User: A phenylalanine sits in a loop of my target, a peptidase C39 family protein from Paenibacillus, at a site that also includes a largely hydrophobic helix. I have an 82-residue helical minibinder for that site.

The target: MIFNTIIWLAIIWLIYRYYSIPKKDHMYSVKVPSTYFISSPNRTEVQKNVECAAFSSAYVLRHFGIESEGDELYRRYPRKLLEGTFYPKAIIVFFKKLGYSATYLRGNVTTLRKQISRGVPVILFIRVHSDRRFLHFVPVVGYDETHFYLAESLDFKRNCDEAQYNRKISIDELELLWNTWLPFSRNSYIVIDPKPDSLDKSE

The starting design: SMLKFMAEAQFAIATYAYLQGAPEEVTEALITQIFLLRKAADGDDDEEETEEEFEEELEEFEKELKELLEIMRELRRRLFGQ

How do they meet?

Expert: Every structure and binding outcome here is a computational estimate, with no measurement behind it. That phenylalanine is the target's Phe184, which lies against the binder's third helix. The binder's first helix follows the target helix bearing Trp8, Ile12 and Tyr16, and its second meets the target loop around Ile21. Both chains have a Tyr16.

User: The start is our working design for the first round. Would you expect tryptophan in place of Arg38 to loosen the binder's hold?

Expert: Yes, the predicted hold loosens. Arg38, on the second helix, rests against the target's Ile21 and hydrogen-bonds to its backbone. A rigid indole may be unable to reproduce that bond, but the variant's placement is too uncertain to tell.

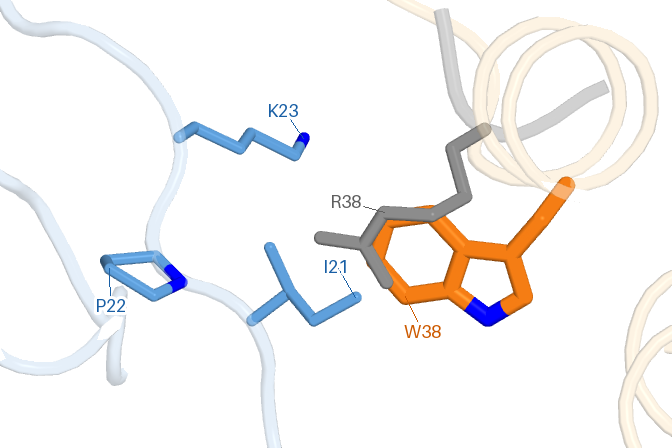
Tryptophan in place of Arg38, with the old side chain gray, the new one orange and the target's Ile21, Pro22 and Lys23 blue. In every panel, a dashed line is a polar contact in that particular model; the text follows the consensus of the predictions, so the two can differ.

User: Is binding gained or reduced with glutamine in place of Phe61?

Expert: Predicted binding is reduced. Phe61, on the third helix, lies against the target's Phe184. No reliable arrangement emerges for the variant, though a polar amide is probably a poorer partner for that ring.

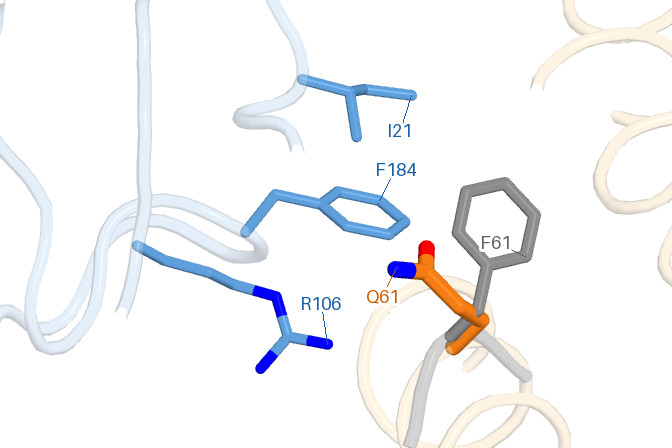
Glutamine in place of Phe61, with the target's Ile21, Arg106 and Phe184.

User: Does a variant with valine in place of both Ala12 and Arg38, plus methionine in place of Leu65, lose or gain affinity?

Expert: It loses predicted affinity. In the working design, Ala12 grazes the target's Leu9 and Ile12, Arg38 bonds to its backbone, and Leu65 meets its Phe184. Valine's side chain cannot make that bond, but the new contacts are uncertain and no single replacement can be blamed.

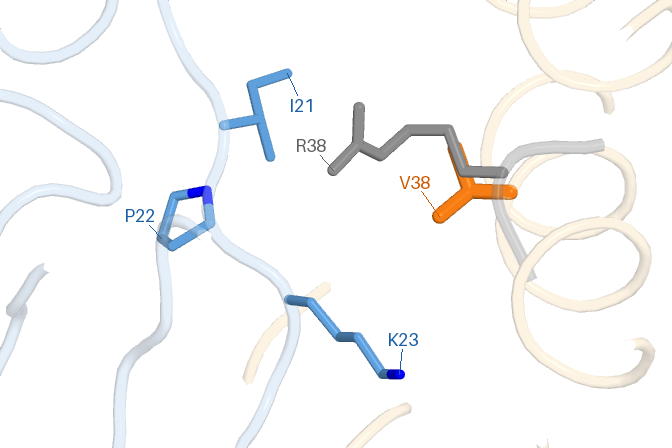
Valine in place of Arg38, overlaid on the earlier pose, with the target's Ile21, Pro22 and Lys23.

User: Would you expect methionine in place of Leu65, alone, to loosen the hold?

Expert: No, the modelled hold tightens, and Met65 joins the working design. Both side chains touch the target's Phe184, but flexible, unbranched methionine may fit the ring better. Elsewhere, the binder's Phe5 and Phe11 reach the target's Trp13 and Ile21, respectively. The target's Tyr16 gains a hydrogen bond with the binder's Thr15 and loses contact with its Glu8.

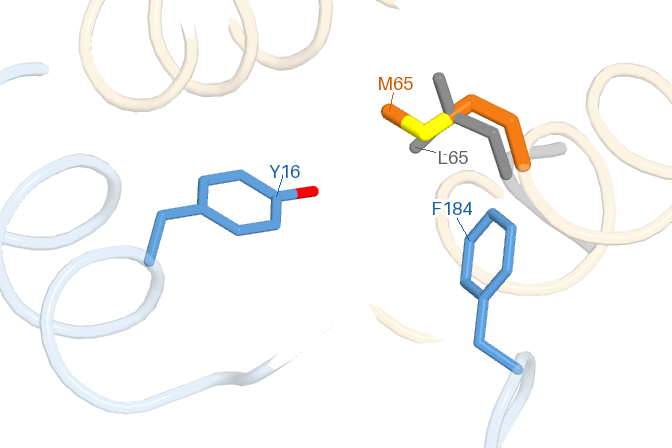
Methionine in place of Leu65, with the target's Tyr16 and Phe184.

User: Is binding gained or reduced with leucine in place of Glu8, valine in place of the binder's Tyr16 and methionine in place of Arg76?

Expert: It is reduced in the prediction, and the binder shifts. Its tyrosine hydrogen-bonds to the target's Thr5 and covers Trp8, Leu9 and Ile12 on that helix, while valine reaches only Trp8. Leu8 meets the target's Tyr16, and Met76 its Ile7, Trp8 and Ile11. Losing the tyrosine's reach may outweigh those contacts, though this round doesn't isolate it.

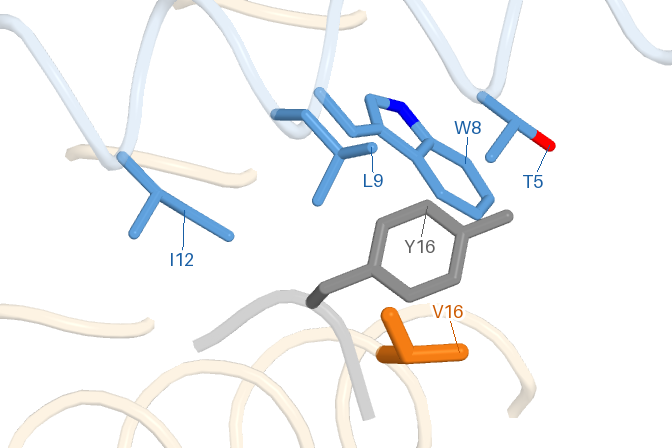
Valine in place of the binder's Tyr16, with the target's Thr5, Trp8, Leu9 and Ile12.

User: Tell me whether isoleucine in place of Met72 loses or gains affinity.

Expert: Neither, as computed, so Met72 stays. From the third helix, methionine touches the target's Ile12 and Ile15, and isoleucine keeps only Ile15. The binder's Phe80 picks up the target's Ile11 while other contacts lapse, so the changes may roughly cancel.

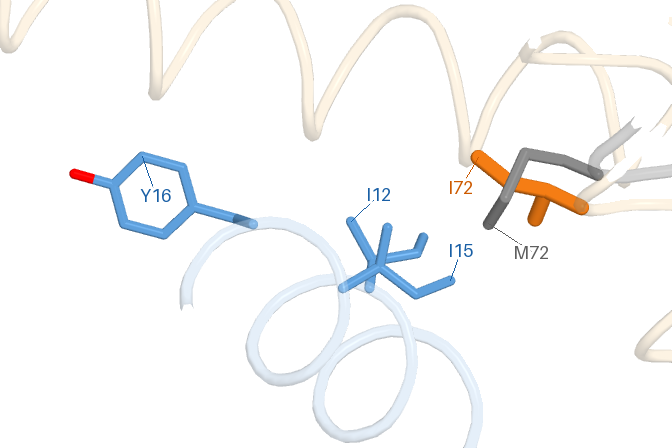
Isoleucine in place of Met72, with the target's Ile12, Ile15 and Tyr16.

User: Would you expect arginine in place of Glu60 to loosen the hold?

Expert: No, the predicted hold is about the same, and Glu60 stays. The reversal removes a salt bridge to the target's Lys24 and puts positive charge near its Arg106. Both look unfavorable, but new contacts may compensate, including a backbone hydrogen bond between the binder's Asp42 and the target's Lys23.

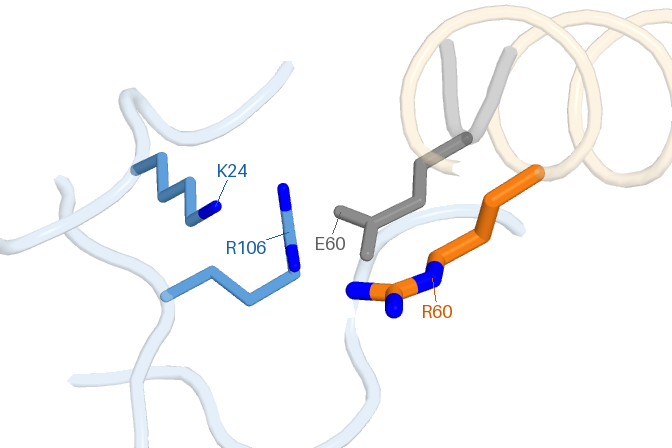
Arginine in place of Glu60, with the target's Lys24 and Arg106.

User: Is binding gained or reduced with alanine in place of Asp44?

Expert: Neither; computed binding is essentially unchanged, and Asp44 stays. This binder loop position gives up its salt bridge to the target's Lys23, but the neighboring Asp45 takes it over, which probably cushions the loss.

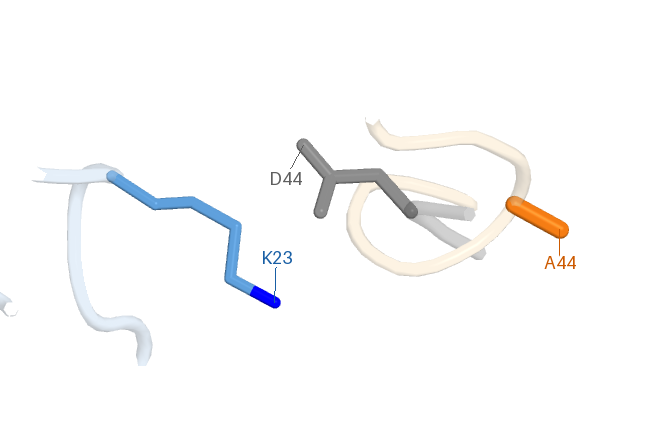
Alanine in place of Asp44, with the target's Lys23.

User: Does phenylalanine in place of Ile34 lose or gain affinity against the working design?

Expert: It gains predicted affinity and is carried forward. Ile34, on the second helix, has no consistent target partner, whereas the larger ring reaches the target's Ile21, plausibly burying more hydrophobic surface. Contacts along the binder's first helix also rearrange, with Glu8 taking over from Thr15 in hydrogen-bonding to the target's Tyr16.

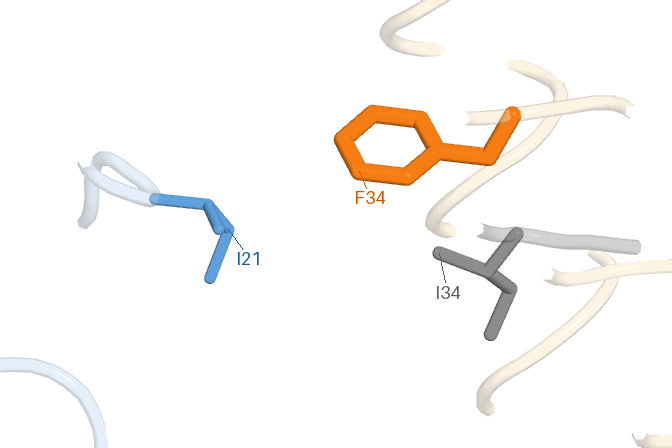
Phenylalanine in place of Ile34, with the target's Ile21.

User: Would you expect a looser hold with phenylalanine in place of both Leu19 and Gln20, and lysine in place of Met65?

Expert: Yes, it is predicted to be far looser. Leu19 sits against the target's Trp8 and Ile12, Gln20 skims its Asn4 and Trp8, and Met65 meets its Phe184. The variant cannot be placed reliably. The added rings might crowd the target helix, or lysine's charge might suit a hydrophobic contact poorly.

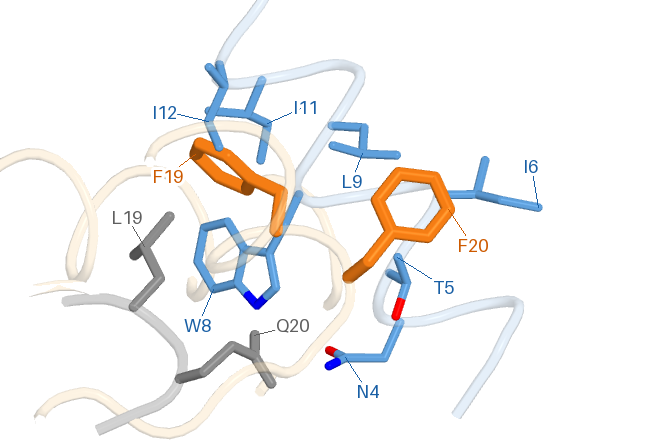
Phenylalanine in place of Leu19 and Gln20, overlaid on the earlier pose, with target residues including Asn4, Trp8 and Ile12.

User: Is binding gained or reduced with aspartate in place of Glu60, valine in place of Phe61 and alanine in place of Glu67?

Expert: Modelled binding is greatly reduced. Glu60 pairs with the target's Lys24 and Arg106, Phe61 touches its Ile21 and Phe184, and Glu67 meets its Pro183 and pairs with its Arg186. Shortening all three may strip this face of both packing and charge pairing, although there is no dependable structure to confirm it.

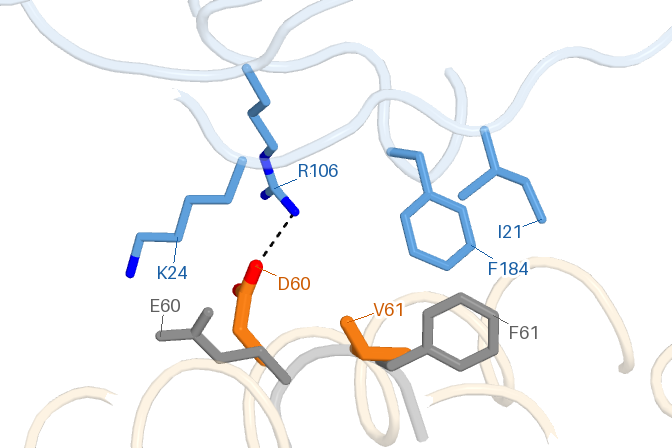
Aspartate in place of Glu60 and valine in place of Phe61, with the target's Ile21, Lys24, Arg106 and Phe184.

User: Tell me whether alanine in place of Arg38 loses or gains affinity.

Expert: It loses computed affinity. Arginine here hydrogen-bonds to the backbone of the target's Ile21 and Pro22 and leans on its Lys23. Alanine makes no lasting contact, which suggests that this position needs enough length to engage the loop.

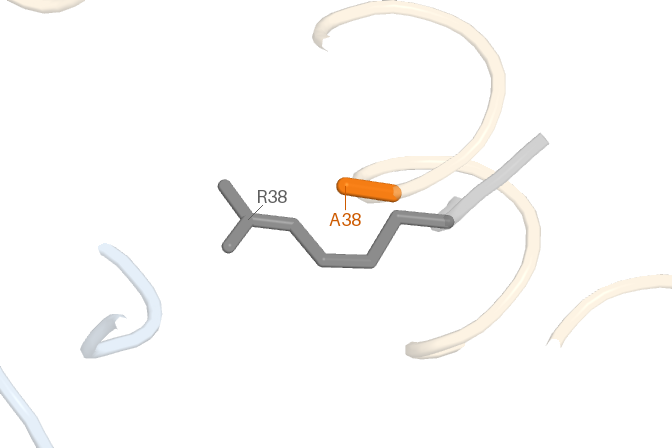
Alanine in place of Arg38, with the old binder overlaid on the new pose and no target residue near enough to draw.

User: Would you expect threonine in place of Ala9 to loosen the hold?

Expert: Yes, it loosens in the model. Ala9 has no regular target contact, and threonine only brushes the target's Trp13. The binder shifts, gaining a salt bridge from its Glu8 to the target's Arg17 but drawing its own Tyr16 and Leu19 off the target's Ile12. The branched side chain may disturb how the first helix sits.

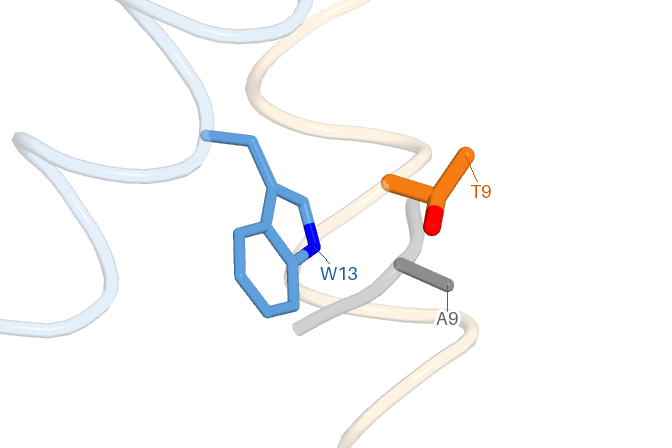
Threonine in place of Ala9, with the target's Trp13.

User: Is binding gained or reduced with tryptophan in place of Arg38, glutamate in place of Asp42 and tyrosine in place of Glu64?

Expert: Neither; predicted binding is about level, so none is kept. In a shifted pose, Trp38 lies along the target's Ile21, Pro22 and Lys23 without arginine's hydrogen bonds. Position 42 trades a salt bridge with that lysine for a backbone hydrogen bond. Tyr64 touches the target's Phe184 and Arg186 but lacks glutamate's polar links to them. Tryptophan alone fares worse in the first round, so its companions or the updated working design may compensate.

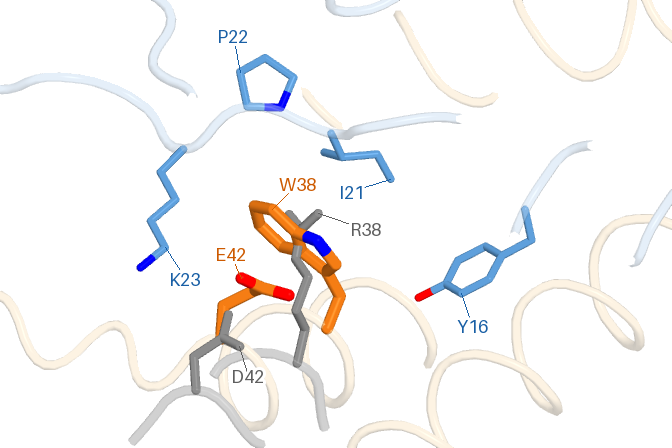
Tryptophan in place of Arg38 and glutamate in place of Asp42, with the old binder overlaid on the new pose beside the target's Tyr16, Ile21, Pro22 and Lys23.

User: Does the design lose or gain affinity with valine in place of Ala12, leucine in place of Asp42 and arginine in place of Glu67?

Expert: It gains predicted affinity, and all three enter the working design. Val12 settles against the target's Ile12, which alanine hardly reaches. Leu42 rests on the target's Lys23, giving up the salt bridge. Arg67 keeps contact with the target's Pro183 and hydrogen-bonds to the backbone of its Trp181, though it now faces its Arg186 with a like charge. Added packing and the new bond may outweigh the lost charge pairs, but the credit belongs to the set.

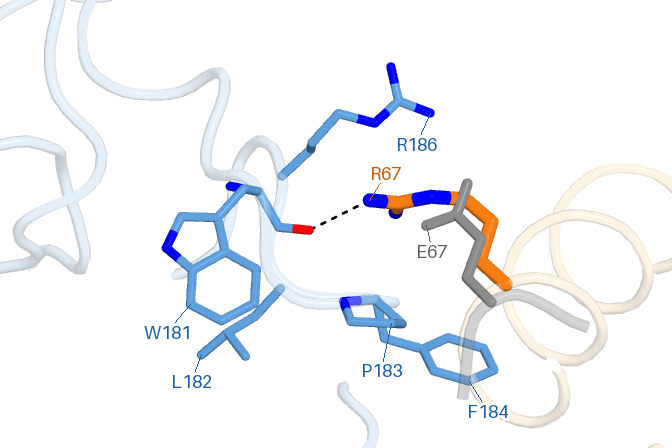
Arginine in place of Glu67, with the target's Trp181, Leu182, Pro183, Phe184 and Arg186.

User: On this working design, would you expect isoleucine in place of Met72 to loosen the hold?

Expert: No, the computed hold tightens, and Ile72 is kept. As before, it retains the target's Ile15 and lets go of its Ile12. The binder's Leu75 and Phe80 also lose touch with the target's Trp8 and Ile7, respectively, so the contacts don't explain the gain. The earlier neutral result suggests that the surrounding sequence matters.

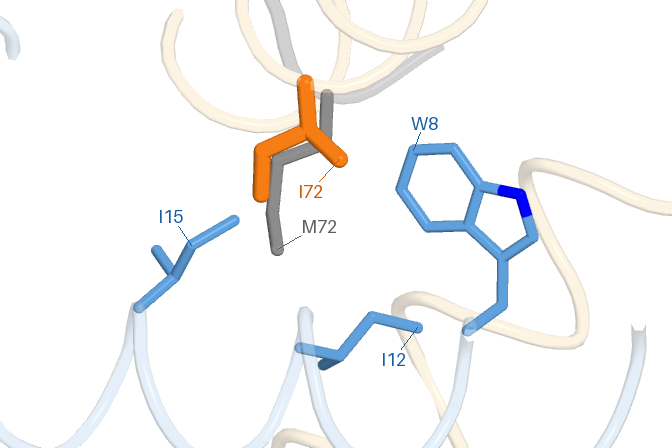
Isoleucine in place of Met72, with the target's Trp8, Ile12 and Ile15.

User: Is binding gained or reduced with valine in place of Thr15, lysine in place of Arg38 and aspartate in place of Glu57?

Expert: Predicted binding falls sharply. Thr15 touches the target's Ile12, Arg38 bonds to its backbone at Ile21 and Pro22, and Glu57 meets its Lys24. Each replacement looks conservative, yet valine lacks the hydroxyl, lysine the forked guanidinium group and aspartate the reach. With the variant's position unresolved, any of these could contribute.

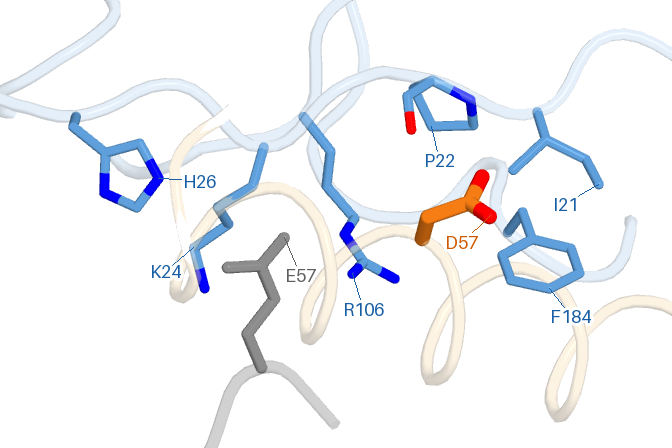
Aspartate in place of Glu57, overlaid on the earlier pose, with target residues including Lys24, His26 and Arg106.

User: Tell me whether aspartate in place of Glu64 loses or gains affinity.

Expert: Neither, by the prediction, so Glu64 stays. The shorter acid preserves the hydrogen bond to the backbone of the target's Phe184 and the salt bridge to its Arg186, which may be why little changes. Added contacts with the target's Arg106 and Pro183 bring no evident benefit.

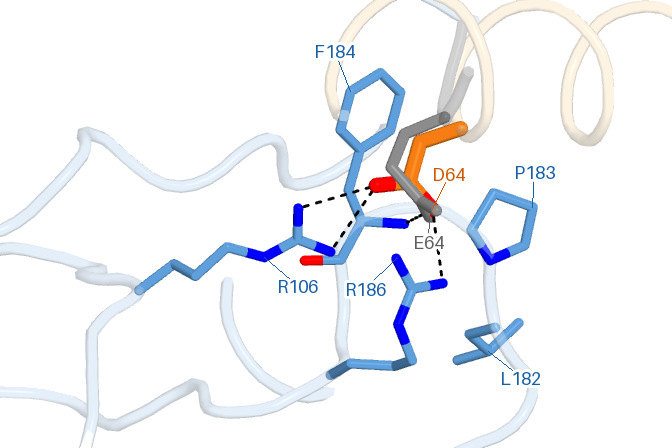
Aspartate in place of Glu64, with the target's Arg106, Leu182, Pro183, Phe184 and Arg186.

User: Which design comes out best overall?

Expert: The one carrying Val12, Phe34, Leu42, Met65, Arg67 and Ile72. It is predicted to bind far better than the start, and its interface is modelled with confidence.

Its sequence: SMLKFMAEAQFVIATYAYLQGAPEEVTEALITQFFLLRKAALGDDDEEETEEEFEEELEEFEKEMKRLLEIIRELRRRLFGQ

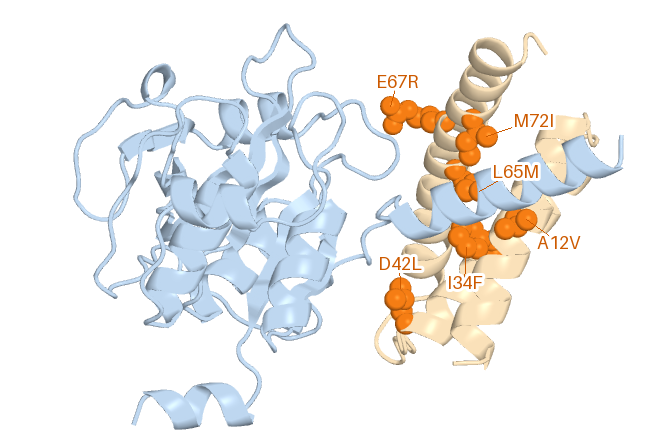
The whole final complex, with the target pale blue, the binder pale orange and side chains that differ from the start as orange spheres.

User: What does this target want from a binder?

Expert: The predictions favor hydrophobic coverage of three patches, supported by hydrogen bonds. Around the target's Phe184, they favor an aromatic ring at binder position 61 and methionine at 65, with either acid at 64. At the target's Ile21 loop, they favor phenylalanine at binder position 34 and arginine at 38 to reach the backbone. Along the target helix, the best binder has a small Ala9, a broad Tyr16, Thr15 and Leu19, plus Ile72, whose benefit depends on context. The binder's Val12, Leu42 and Arg67 are favored as a group.

Individual salt bridges from binder positions 44 and 60 appear dispensable. The predictions discourage glutamine at 61, threonine at 9, and alanine or tryptophan as a lone replacement at 38. They weigh most heavily against three combinations: rings at 19 and 20 with lysine at 65, shorter side chains at 60, 61 and 67, and the seemingly mild set of Val15, Lys38 and Asp57.